Antibody mutations at the interface with CzcR

The target is the HTH-type transcriptional regulator CzcR from the Bacillus cereus group.

Target sequence: MNVFDFKVFTYVARLNSISLAAKELHMTQPAITHIINKLEKRYAITLFDRSRQGTILTENGKEFLVGVNRLLMEYEKLEETAFQLKNKSLYKIVLYKLN

Starting antibody Fv, numbered sequentially along each chain: VH: QVQLQQSGAELVKPGASVKLSCKASGYNFTKYNIYWVKQRPGQGLEWIGEIDASDGDTNFNEKFKSKATLTVDKSSSTAYMQLSSLTSEDSAVYYCTRMSPYSYWGQGTLVTVSA VL: DIQMTQSPASLSVSVGETVTITCRASENINYFLAWYQQKQGKSPQLLVYAADKLADGVPSRFSGSGSGTQYSLKINSLQSEDFGSYYCQHYQGRSITFGGGTKLEIK

The predicted pose of the binder on its target:
Amino acid sequence: MNVFDFKVFTYVARLNSISLAAKELHMTQPAITHIINKLEKRYAITLFDRSRQGTILTENGKEFLVGVNRLLMEYEKLEETAFQLKNKSLYKIVLYKLN
Amino acid sequence: QVQLQQSGAELVKPGASVKLSCKASGYNFTKYNIYWVKQRPGQGLEWIGEIDASDGDTNFNEKFKSKATLTVDKSSSTAYMQLSSLTSEDSAVYYCTRMSPYSYWGQGTLVTVSA
Amino acid sequence: DIQMTQSPASLSVSVGETVTITCRASENINYFLAWYQQKQGKSPQLLVYAADKLADGVPSRFSGSGSGTQYSLKINSLQSEDFGSYYCQHYQGRSITFGGGTKLEIK
């Protein structure tokens, strides 16, 4: 289980479509289906129903989305922090070499 | 310190085209989409479209699909929007923005279409 | 496309009052809703995302709520720096729509 699996969940939830989520994430539909199945098995809940309007969040799926949004926000904060720290290190290296 | 720095104001004639720029810094440019938003004087916000900075794939508000062209230059971390066949209806402030995970907005570019 | 109906269009209120701004979506948007503040001559700034999550640095007197098609932004104990325009915005599906805006003015 990795953080990317939760990102896949939010794309399916927002787009109401495994095929559109696959397009947006540059993935195959079977790969997305596998990730959704893995999440549902791990937490023993049904996150999506199939309907005439596509792949739709269940009521449990809506509550799960609240937690996932929080998780992903903190993960992205960490990613931006790491990016900024890497760039600061590169500037220090360049300055030492020029001096 | 994420920044989106937009190009300066444009004064253009009807029928012309204009190309606006949006230079990103402080984050991994290819990881997030760039969105473009129109605001006419004293009016609300309208979404124009978005571009995936990694591969240039676009998604437009149908209203703007024939008006706007979106591109990116990954080597300079810059997004561009070209507006074609300008009319007075196109006179507005245009914003670029990254909406996720934090919302960052450029300062806006004023486009004035005047005969 | 999903339509967003924002109300009221304008409010004239005093410092210290509590205000509520509402947005109604034409379809279920599943908490994929944000609120923005725009002060005169400035770019919009995010206040709330995912319907009820405050953006970093936003004062706790702001709160978002709602589900399905009905969402609200509440400002408790209004401060002088809170005057300006407010916009809701959905991001459900492939489209983005802003509400018409609410201009919040000093009475």

All structures and effects described here come from computational prediction, and none has been measured.

What does VH Lys31Ile, in CDR-H1, do to the starting design?

Result: Predicted affinity decreases, and the starting design remains the baseline. A positive charge gives way to a branched hydrocarbon, but neither antibody has a reliable placement on the target, so contacts cannot explain the difference.

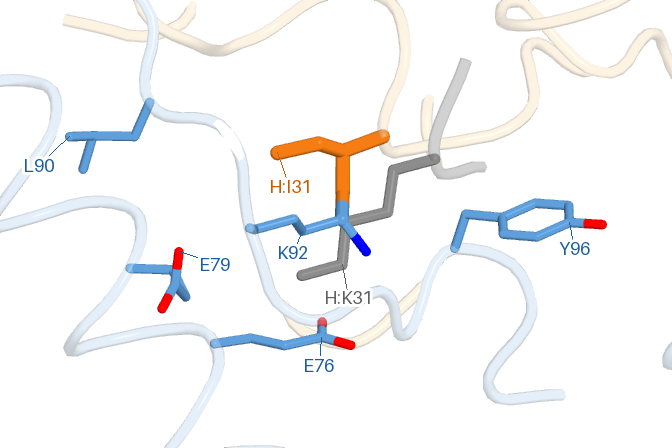
VH Lys31Ile near target Glu76, Glu79, Leu90, Lys92 and Tyr96, with the old side chain in gray, the new one in orange and target residues in blue. The close-ups each come from a single predicted structure, whose polar contacts are dashed; only those that persist from model to model count as bonds in the text.

What happens with VH Tyr27Gly, in the same loop?

Result: The mutant comes out behind in the prediction and is dropped. Removing the ring may loosen CDR-H1, though the binding mode is uncertain both before and after.

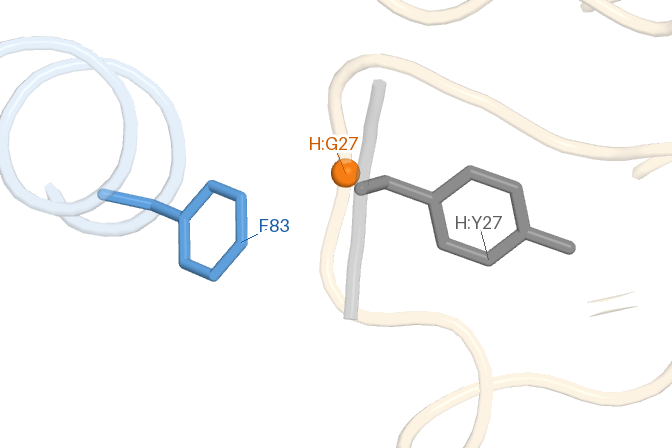
VH Tyr27Gly, shown with target Phe83.

How does VH Tyr102Leu, in CDR-H3, fare?

Result: Predicted affinity increases, and this mutant becomes the baseline. The model now settles on a binding mode, with VH Leu102 resting against target Met73 and Glu76. A smaller, nonpolar side chain plausibly fits this helix surface better, particularly beside the methionine.

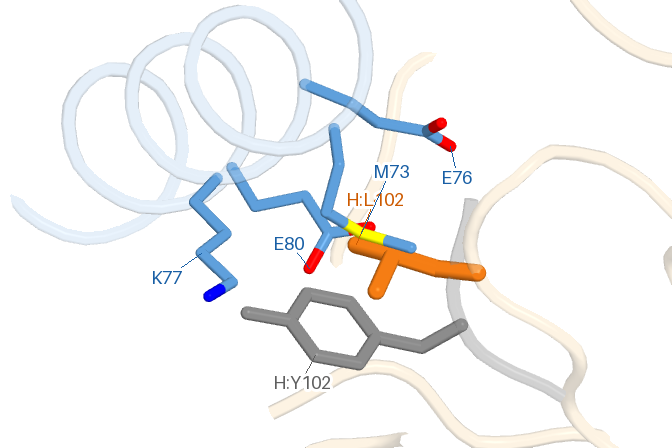
VH Tyr102Leu with target Met73, Glu76, Lys77 and Glu80.

What is the effect of VH Arg98Ile + VH Tyr104Phe + VL Asn28Pro + VL Tyr31Ile?

Result: The combination is predicted to be highly damaging and is discarded. In the baseline's CDR-H3, VH Arg98 forms a salt bridge with target Glu80, while VH Tyr104 lies against that glutamate and hydrogen-bonds to it. The two CDR-L1 residues only graze target Lys62. The mutant has no dependable placement. Losing the charge and hydroxyl that pair with Glu80 is a likely cause, but the individual effects cannot be separated.

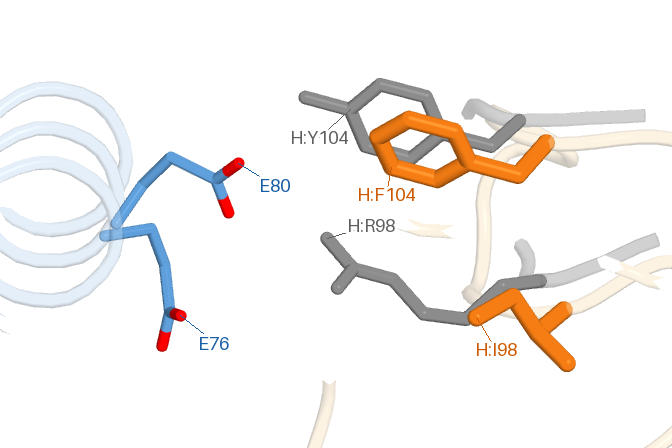
VH Tyr104Phe + VH Arg98Ile with target Glu76 and Glu80.

How does CDR-H1 respond to VH Tyr27Asp?

Result: Predicted affinity decreases sharply, so the baseline stands. VH Tyr27 only brushes target Phe83, yet with aspartate the binding mode becomes uncertain. Since glycine also did poorly here, the ring may matter more for supporting its own loop than for touching the target.

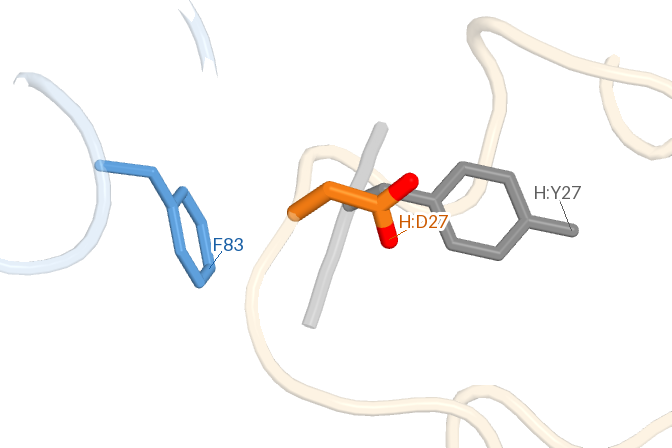
VH Tyr27Asp beside target Phe83.

What does VH Arg98Tyr do at the base of CDR-H3?

Result: This mutant comes out far behind in the prediction and is not kept. The arginine's salt bridge to target Glu80 is no longer possible, and no convincing complex emerges. Tyrosine, like isoleucine before it, is uncharged, which suggests that this position needs a positive partner for the glutamate.

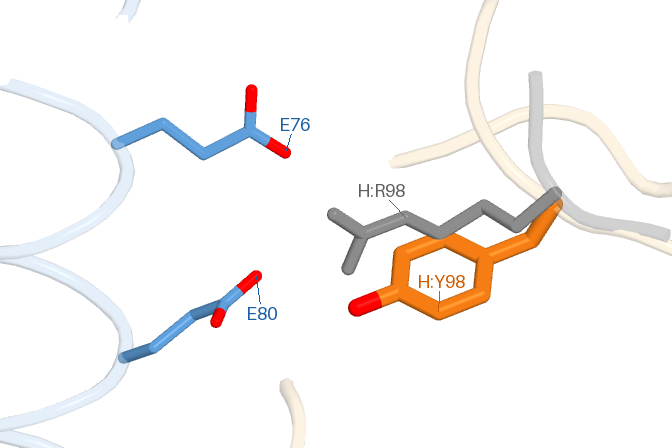
VH Arg98Tyr with target Glu76 and Glu80, the mutant laid onto the baseline's position.

What follows from VL Gly93Ala, in CDR-L3?

Result: A large decrease in predicted affinity leaves the baseline in place. The backbone of VL Gly93 hydrogen-bonds to target Arg14, including directly to its backbone. With alanine, the model cannot place the antibody reliably. The added methyl group may crowd this close approach or disfavor a loop shape open to glycine.

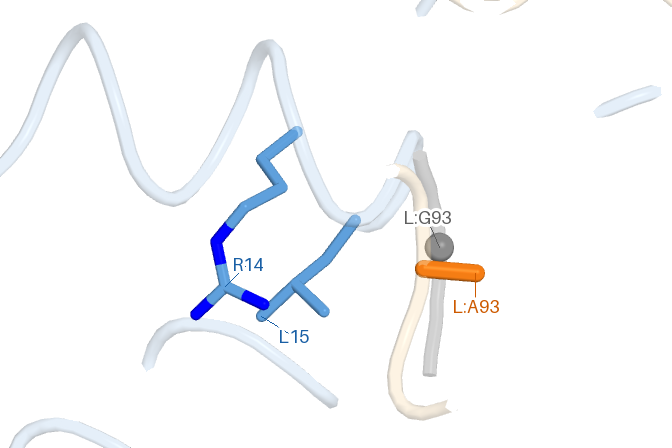
VL Gly93Ala with target Arg14 and Leu15.

How does VH Ser100Asp + VH Leu102Asn + VL Tyr31Leu + VL Tyr91Val compare?

Result: The set is predicted to be very damaging and is set aside. In the baseline's CDR-H3, VH Ser100 has no consistent target contact, and VH Leu102 sits against target Met73 and Glu76. VL Tyr31 in CDR-L1 and VL Tyr91 in CDR-L3 lightly touch target Lys62 and Arg14, respectively. The mutant's placement is unresolved. An aspartate near an acidic helix and a polar replacement for leucine could both hurt, though neither is tested alone.

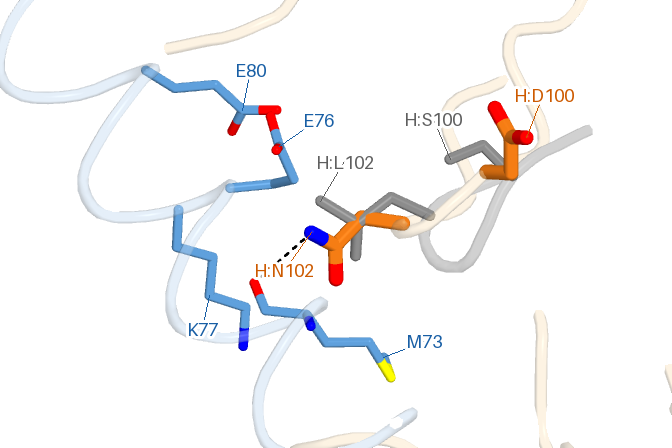
VH Leu102Asn + VH Ser100Asp with target Met73, Glu76, Lys77 and Glu80.

What does the framework mutation VL Tyr49Phe do?

Result: Predicted affinity increases greatly, making this the new baseline. The tyrosine lay against target Met73, whereas phenylalanine only skims it, so the local contact does not explain the gain. Elsewhere, VH Leu102 adds packing with target Lys77 and Glu80, VL Tyr31 meets target Val66, and VH Glu50 no longer sits near the like-charged target Glu24. Removing the hydroxyl may let this version of the antibody seat itself better.

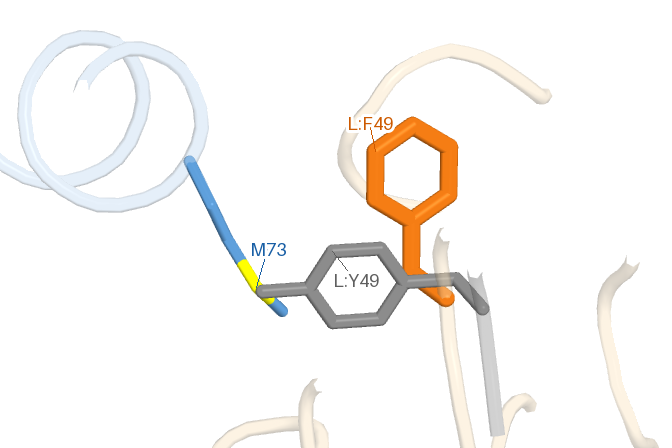
VL Tyr49Phe next to target Met73.

What comes of VH Asn28Asp + VH Pro101Arg + VL Gln92Lys + VL Arg94Phe?

Result: The mutant falls far behind in the prediction, and none of it is retained. VH position 28, in CDR-H1, grazes target Phe83 either way. In CDR-H3, VH Arg101 keeps the proline's packing with target Met73 and Glu76, reaches Leu72, hydrogen-bonds to Asn69 and forms a salt bridge with Glu76.

In CDR-L3, VL Lys92 trades a hydrogen bond to the target Arg14 backbone for packing on that residue and a bond to target Asn16. VL Phe94 extends the arginine's contact with target Leu20 to Leu15 and Glu24. Hydrogen bonds to target His26 and Glu76 also change partners. The added contacts do not account for the loss, and no single mutation can be blamed.

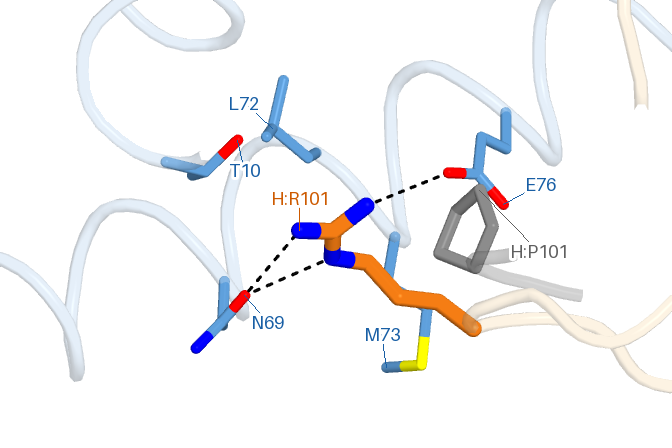
VH Pro101Arg with target Thr10, Asn69, Leu72, Met73 and Glu76.

What about VH Asn28Arg + VH Asp57Phe + VH Tyr104Glu + VL Tyr31Lys?

Result: Predicted affinity decreases steeply, and the baseline is unchanged. The antibody adopts a different binding mode. VH position 28 shifts its faint contact from target Phe83 to Asn2. VH position 57, in CDR-H2, exchanges a salt bridge with target Lys23 for packing on Pro30 and His34. VL position 31 leaves target Lys62 and Val66 and just reaches Lys23. VH Glu104 has no lasting contact where tyrosine bonded to target Glu80. Repulsion between these glutamates is one possible contributor.

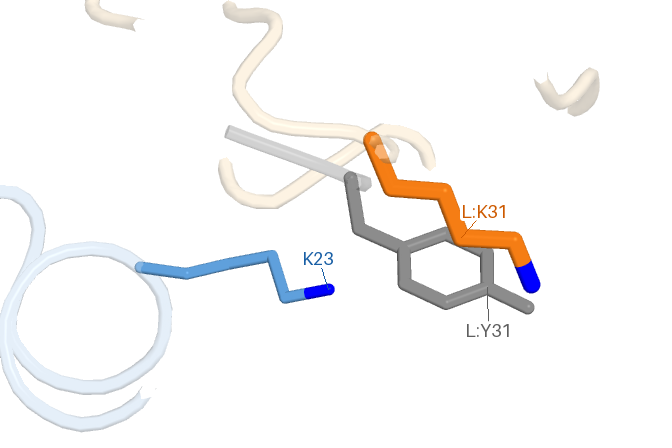
VL Tyr31Lys with target Lys23, the baseline antibody laid onto the mutant's position.

How does VH Gly26Asn + VH Asp55Glu + VL Phe49Gln + VL Gln92Leu perform?

Result: These mutations together are predicted to be strongly damaging and are not adopted. VH position 26, in CDR-H1, keeps its backbone hydrogen bond to target Gln84. VH Glu55, in CDR-H2, makes fuller contact with target His26, as VL Gln49 does with target Met73. VL Leu92 leans on target Arg14 but lacks the glutamine's bond to its backbone.

VH Ser54 and VL Lys53 also lose hydrogen bonds, to target His26 and the Val66 backbone respectively, and VH Leu102 leaves target Glu80. These losses may outweigh the extra packing.

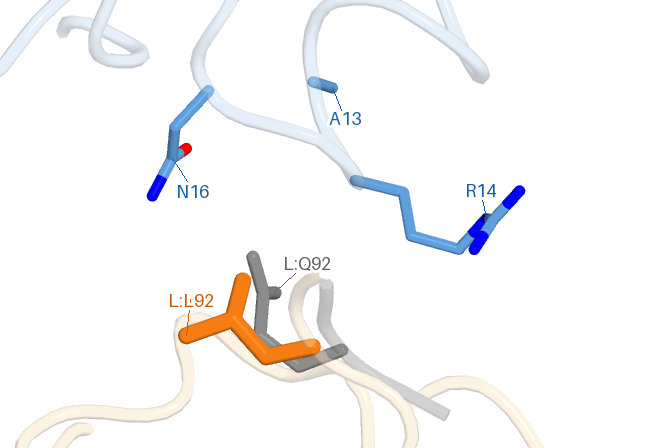
VL Gln92Leu with target Ala13, Arg14 and Asn16.

What does VL Arg94Phe do on its own?

Result: Predicted affinity decreases greatly, and the arginine stays. It rests on target Leu20 near the like-charged Lys23, so a neutral ring might seem a better match, yet the binding mode becomes uncertain. Both mutants carrying VL Phe94 do poorly, perhaps because this patch, which includes target Glu24, suits a flexible, positive side chain.

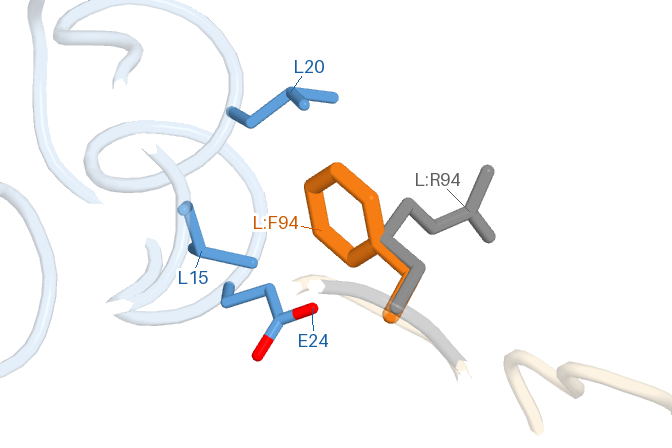
VL Arg94Phe with target Leu15, Leu20 and Glu24, the mutant laid onto the baseline's position.

What is the outcome of VL Tyr91Leu, in CDR-L3?

Result: It comes out well behind in the prediction and is dropped. Leucine makes more contact with target Arg14 than tyrosine did, VH Val2 meets target Glu80, and VH Arg98 gains a salt bridge to target Glu76. However, VH Leu102 loses target Glu80, and VL Lys53 loses its bond to the target Val66 backbone and its packing on Asn69. The tyrosine may help position the surrounding loops.

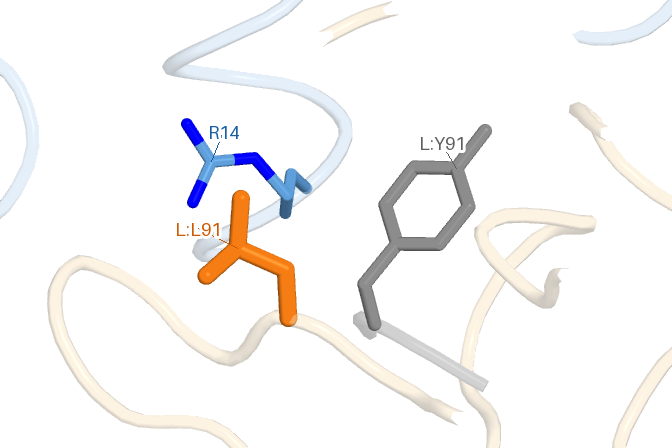
VL Tyr91Leu beside target Arg14.

What happens with VH Pro101Arg + VL Lys53Asn + VL Leu54Tyr + VL Gln92Phe?

Result: The combination is predicted to be advantageous and becomes the baseline. VH Arg101 again adds to the proline's contacts, packing along target Asn69, Leu72, Met73 and Glu76, forming a salt bridge with Glu76, and hydrogen-bonding to Asn69 and now Thr10. Its length and charge appear well matched to this site.

In CDR-L2, VL Asn53 keeps the bond to the target Val66 backbone and adds one to Asn69, while giving up the lysine's packing on Arg70 and Met73. VL position 54 only grazes target Met73, before and after. VL Phe92 replaces the bond to the target Arg14 backbone with packing against Arg14 and the loop residue Asn16.

Elsewhere, VH Ser100 takes over from VH Tyr32 in bonding to target Glu76, VH Lys31 loses a salt bridge to target Glu79, and VH Asp52 loses a bond to target His26. The gain belongs to the set as a whole.

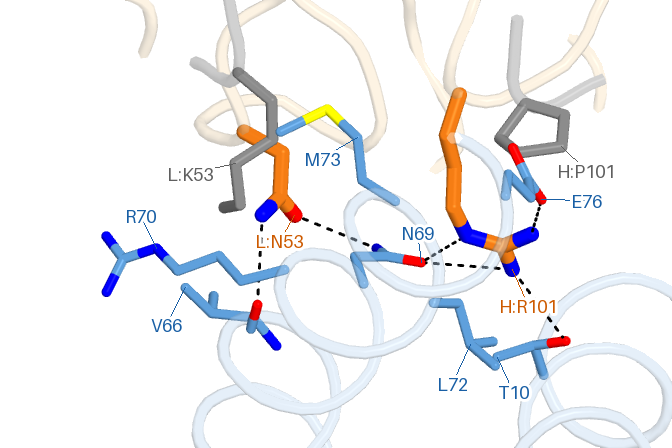
VH Pro101Arg + VL Lys53Asn with target Thr10, Val66, Asn69, Arg70, Leu72, Met73 and Glu76.

How does VL Phe92Lys affect the design?

Result: Predicted affinity decreases, so phenylalanine is kept. Lysine makes only glancing contact with target Arg14 and Asn16, although VL Asn30 gains a hydrogen bond to Asn16. A flat ring probably covers these residues better, and it avoids putting a positive charge beside the arginine.

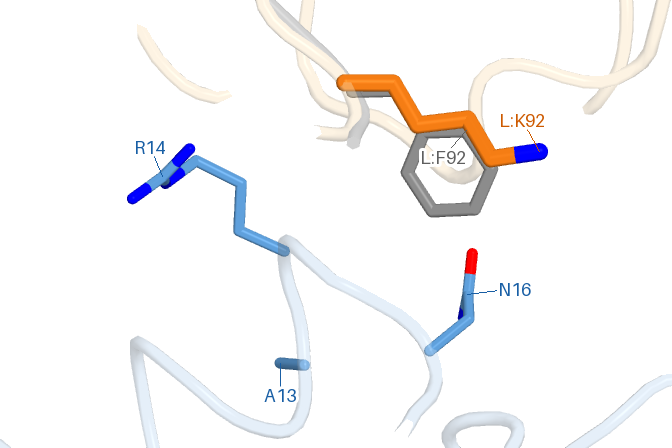
VL Phe92Lys with target Ala13, Arg14 and Asn16.

What does the reversion VL Phe49Tyr do?

Result: It is predicted to be tolerated, with essentially no change, and the baseline keeps phenylalanine. Both rings lie against target Asn69, but tyrosine loses Met73. The hydrogen bonds from VH Ser100 to target Glu76 and from VH Arg101 to target Thr10 also disappear, with no evident cost. The earlier advantage of phenylalanine therefore seems to depend on the surrounding residues.

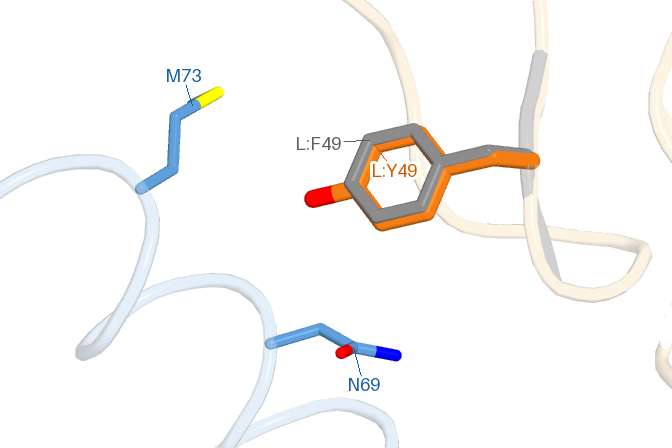
VL Phe49Tyr with target Asn69 and Met73.

The best design overall carries VH Pro101Arg + VH Tyr102Leu + VL Tyr49Phe + VL Lys53Asn + VL Leu54Tyr + VL Gln92Phe. It comes out far ahead of the start in the prediction, with a confidently modelled interface.

Final sequence: VH: QVQLQQSGAELVKPGASVKLSCKASGYNFTKYNIYWVKQRPGQGLEWIGEIDASDGDTNFNEKFKSKATLTVDKSSSTAYMQLSSLTSEDSAVYYCTRMSRLSYWGQGTLVTVSA VL: DIQMTQSPASLSVSVGETVTITCRASENINYFLAWYQQKQGKSPQLLVFAADNYADGVPSRFSGSGSGTQYSLKINSLQSEDFGSYYCQHYFGRSITFGGGTKLEIK

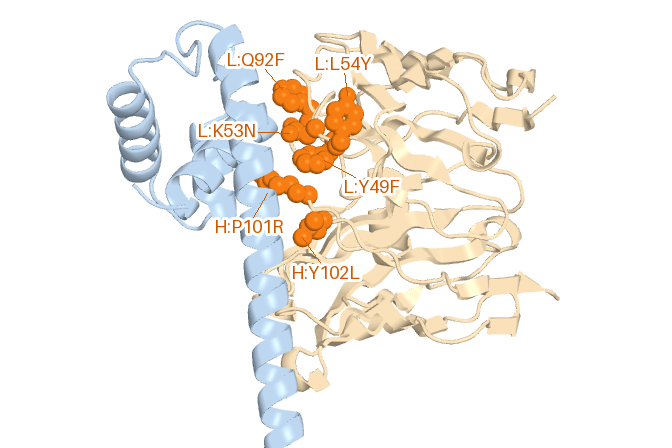
The whole final complex, with the target in pale blue, the antibody in pale orange and side chains that differ from the start as orange spheres.

What does this target want from a binder?

The predictions favor a CDR-H3 that matches the helical face from target Asn69 to Glu80. That means arginine at VH 98 and a hydroxyl-bearing tyrosine at VH 104 for target Glu80, and a nonpolar leucine at VH 102 against target Met73. A long, positive arginine at VH 101 pairs with target Glu76, though it was only tried in combination. Alongside, the best design has an aromatic ring at VL 49 and a hydrogen-bonding asparagine at VL 53 for target Asn69, while VL Asp52 and Asp56 form salt bridges with target Lys62 and Lys77.

Around target Arg14, the predictions favor aromatic residues at VL 91 and 92, supported by VL Phe32, and glycine at VL 93 for a close backbone approach. They also favor arginine at VL 94, which finally forms a salt bridge with target Glu24.

They argue against removing the partners of target Glu80, placing lysine at VL 92, enlarging VL Gly93 or putting phenylalanine at VL 94. They also discourage replacing VH Tyr27 or VL Tyr91 with smaller residues, since even tyrosines that hardly contact the target may hold the loops in shape.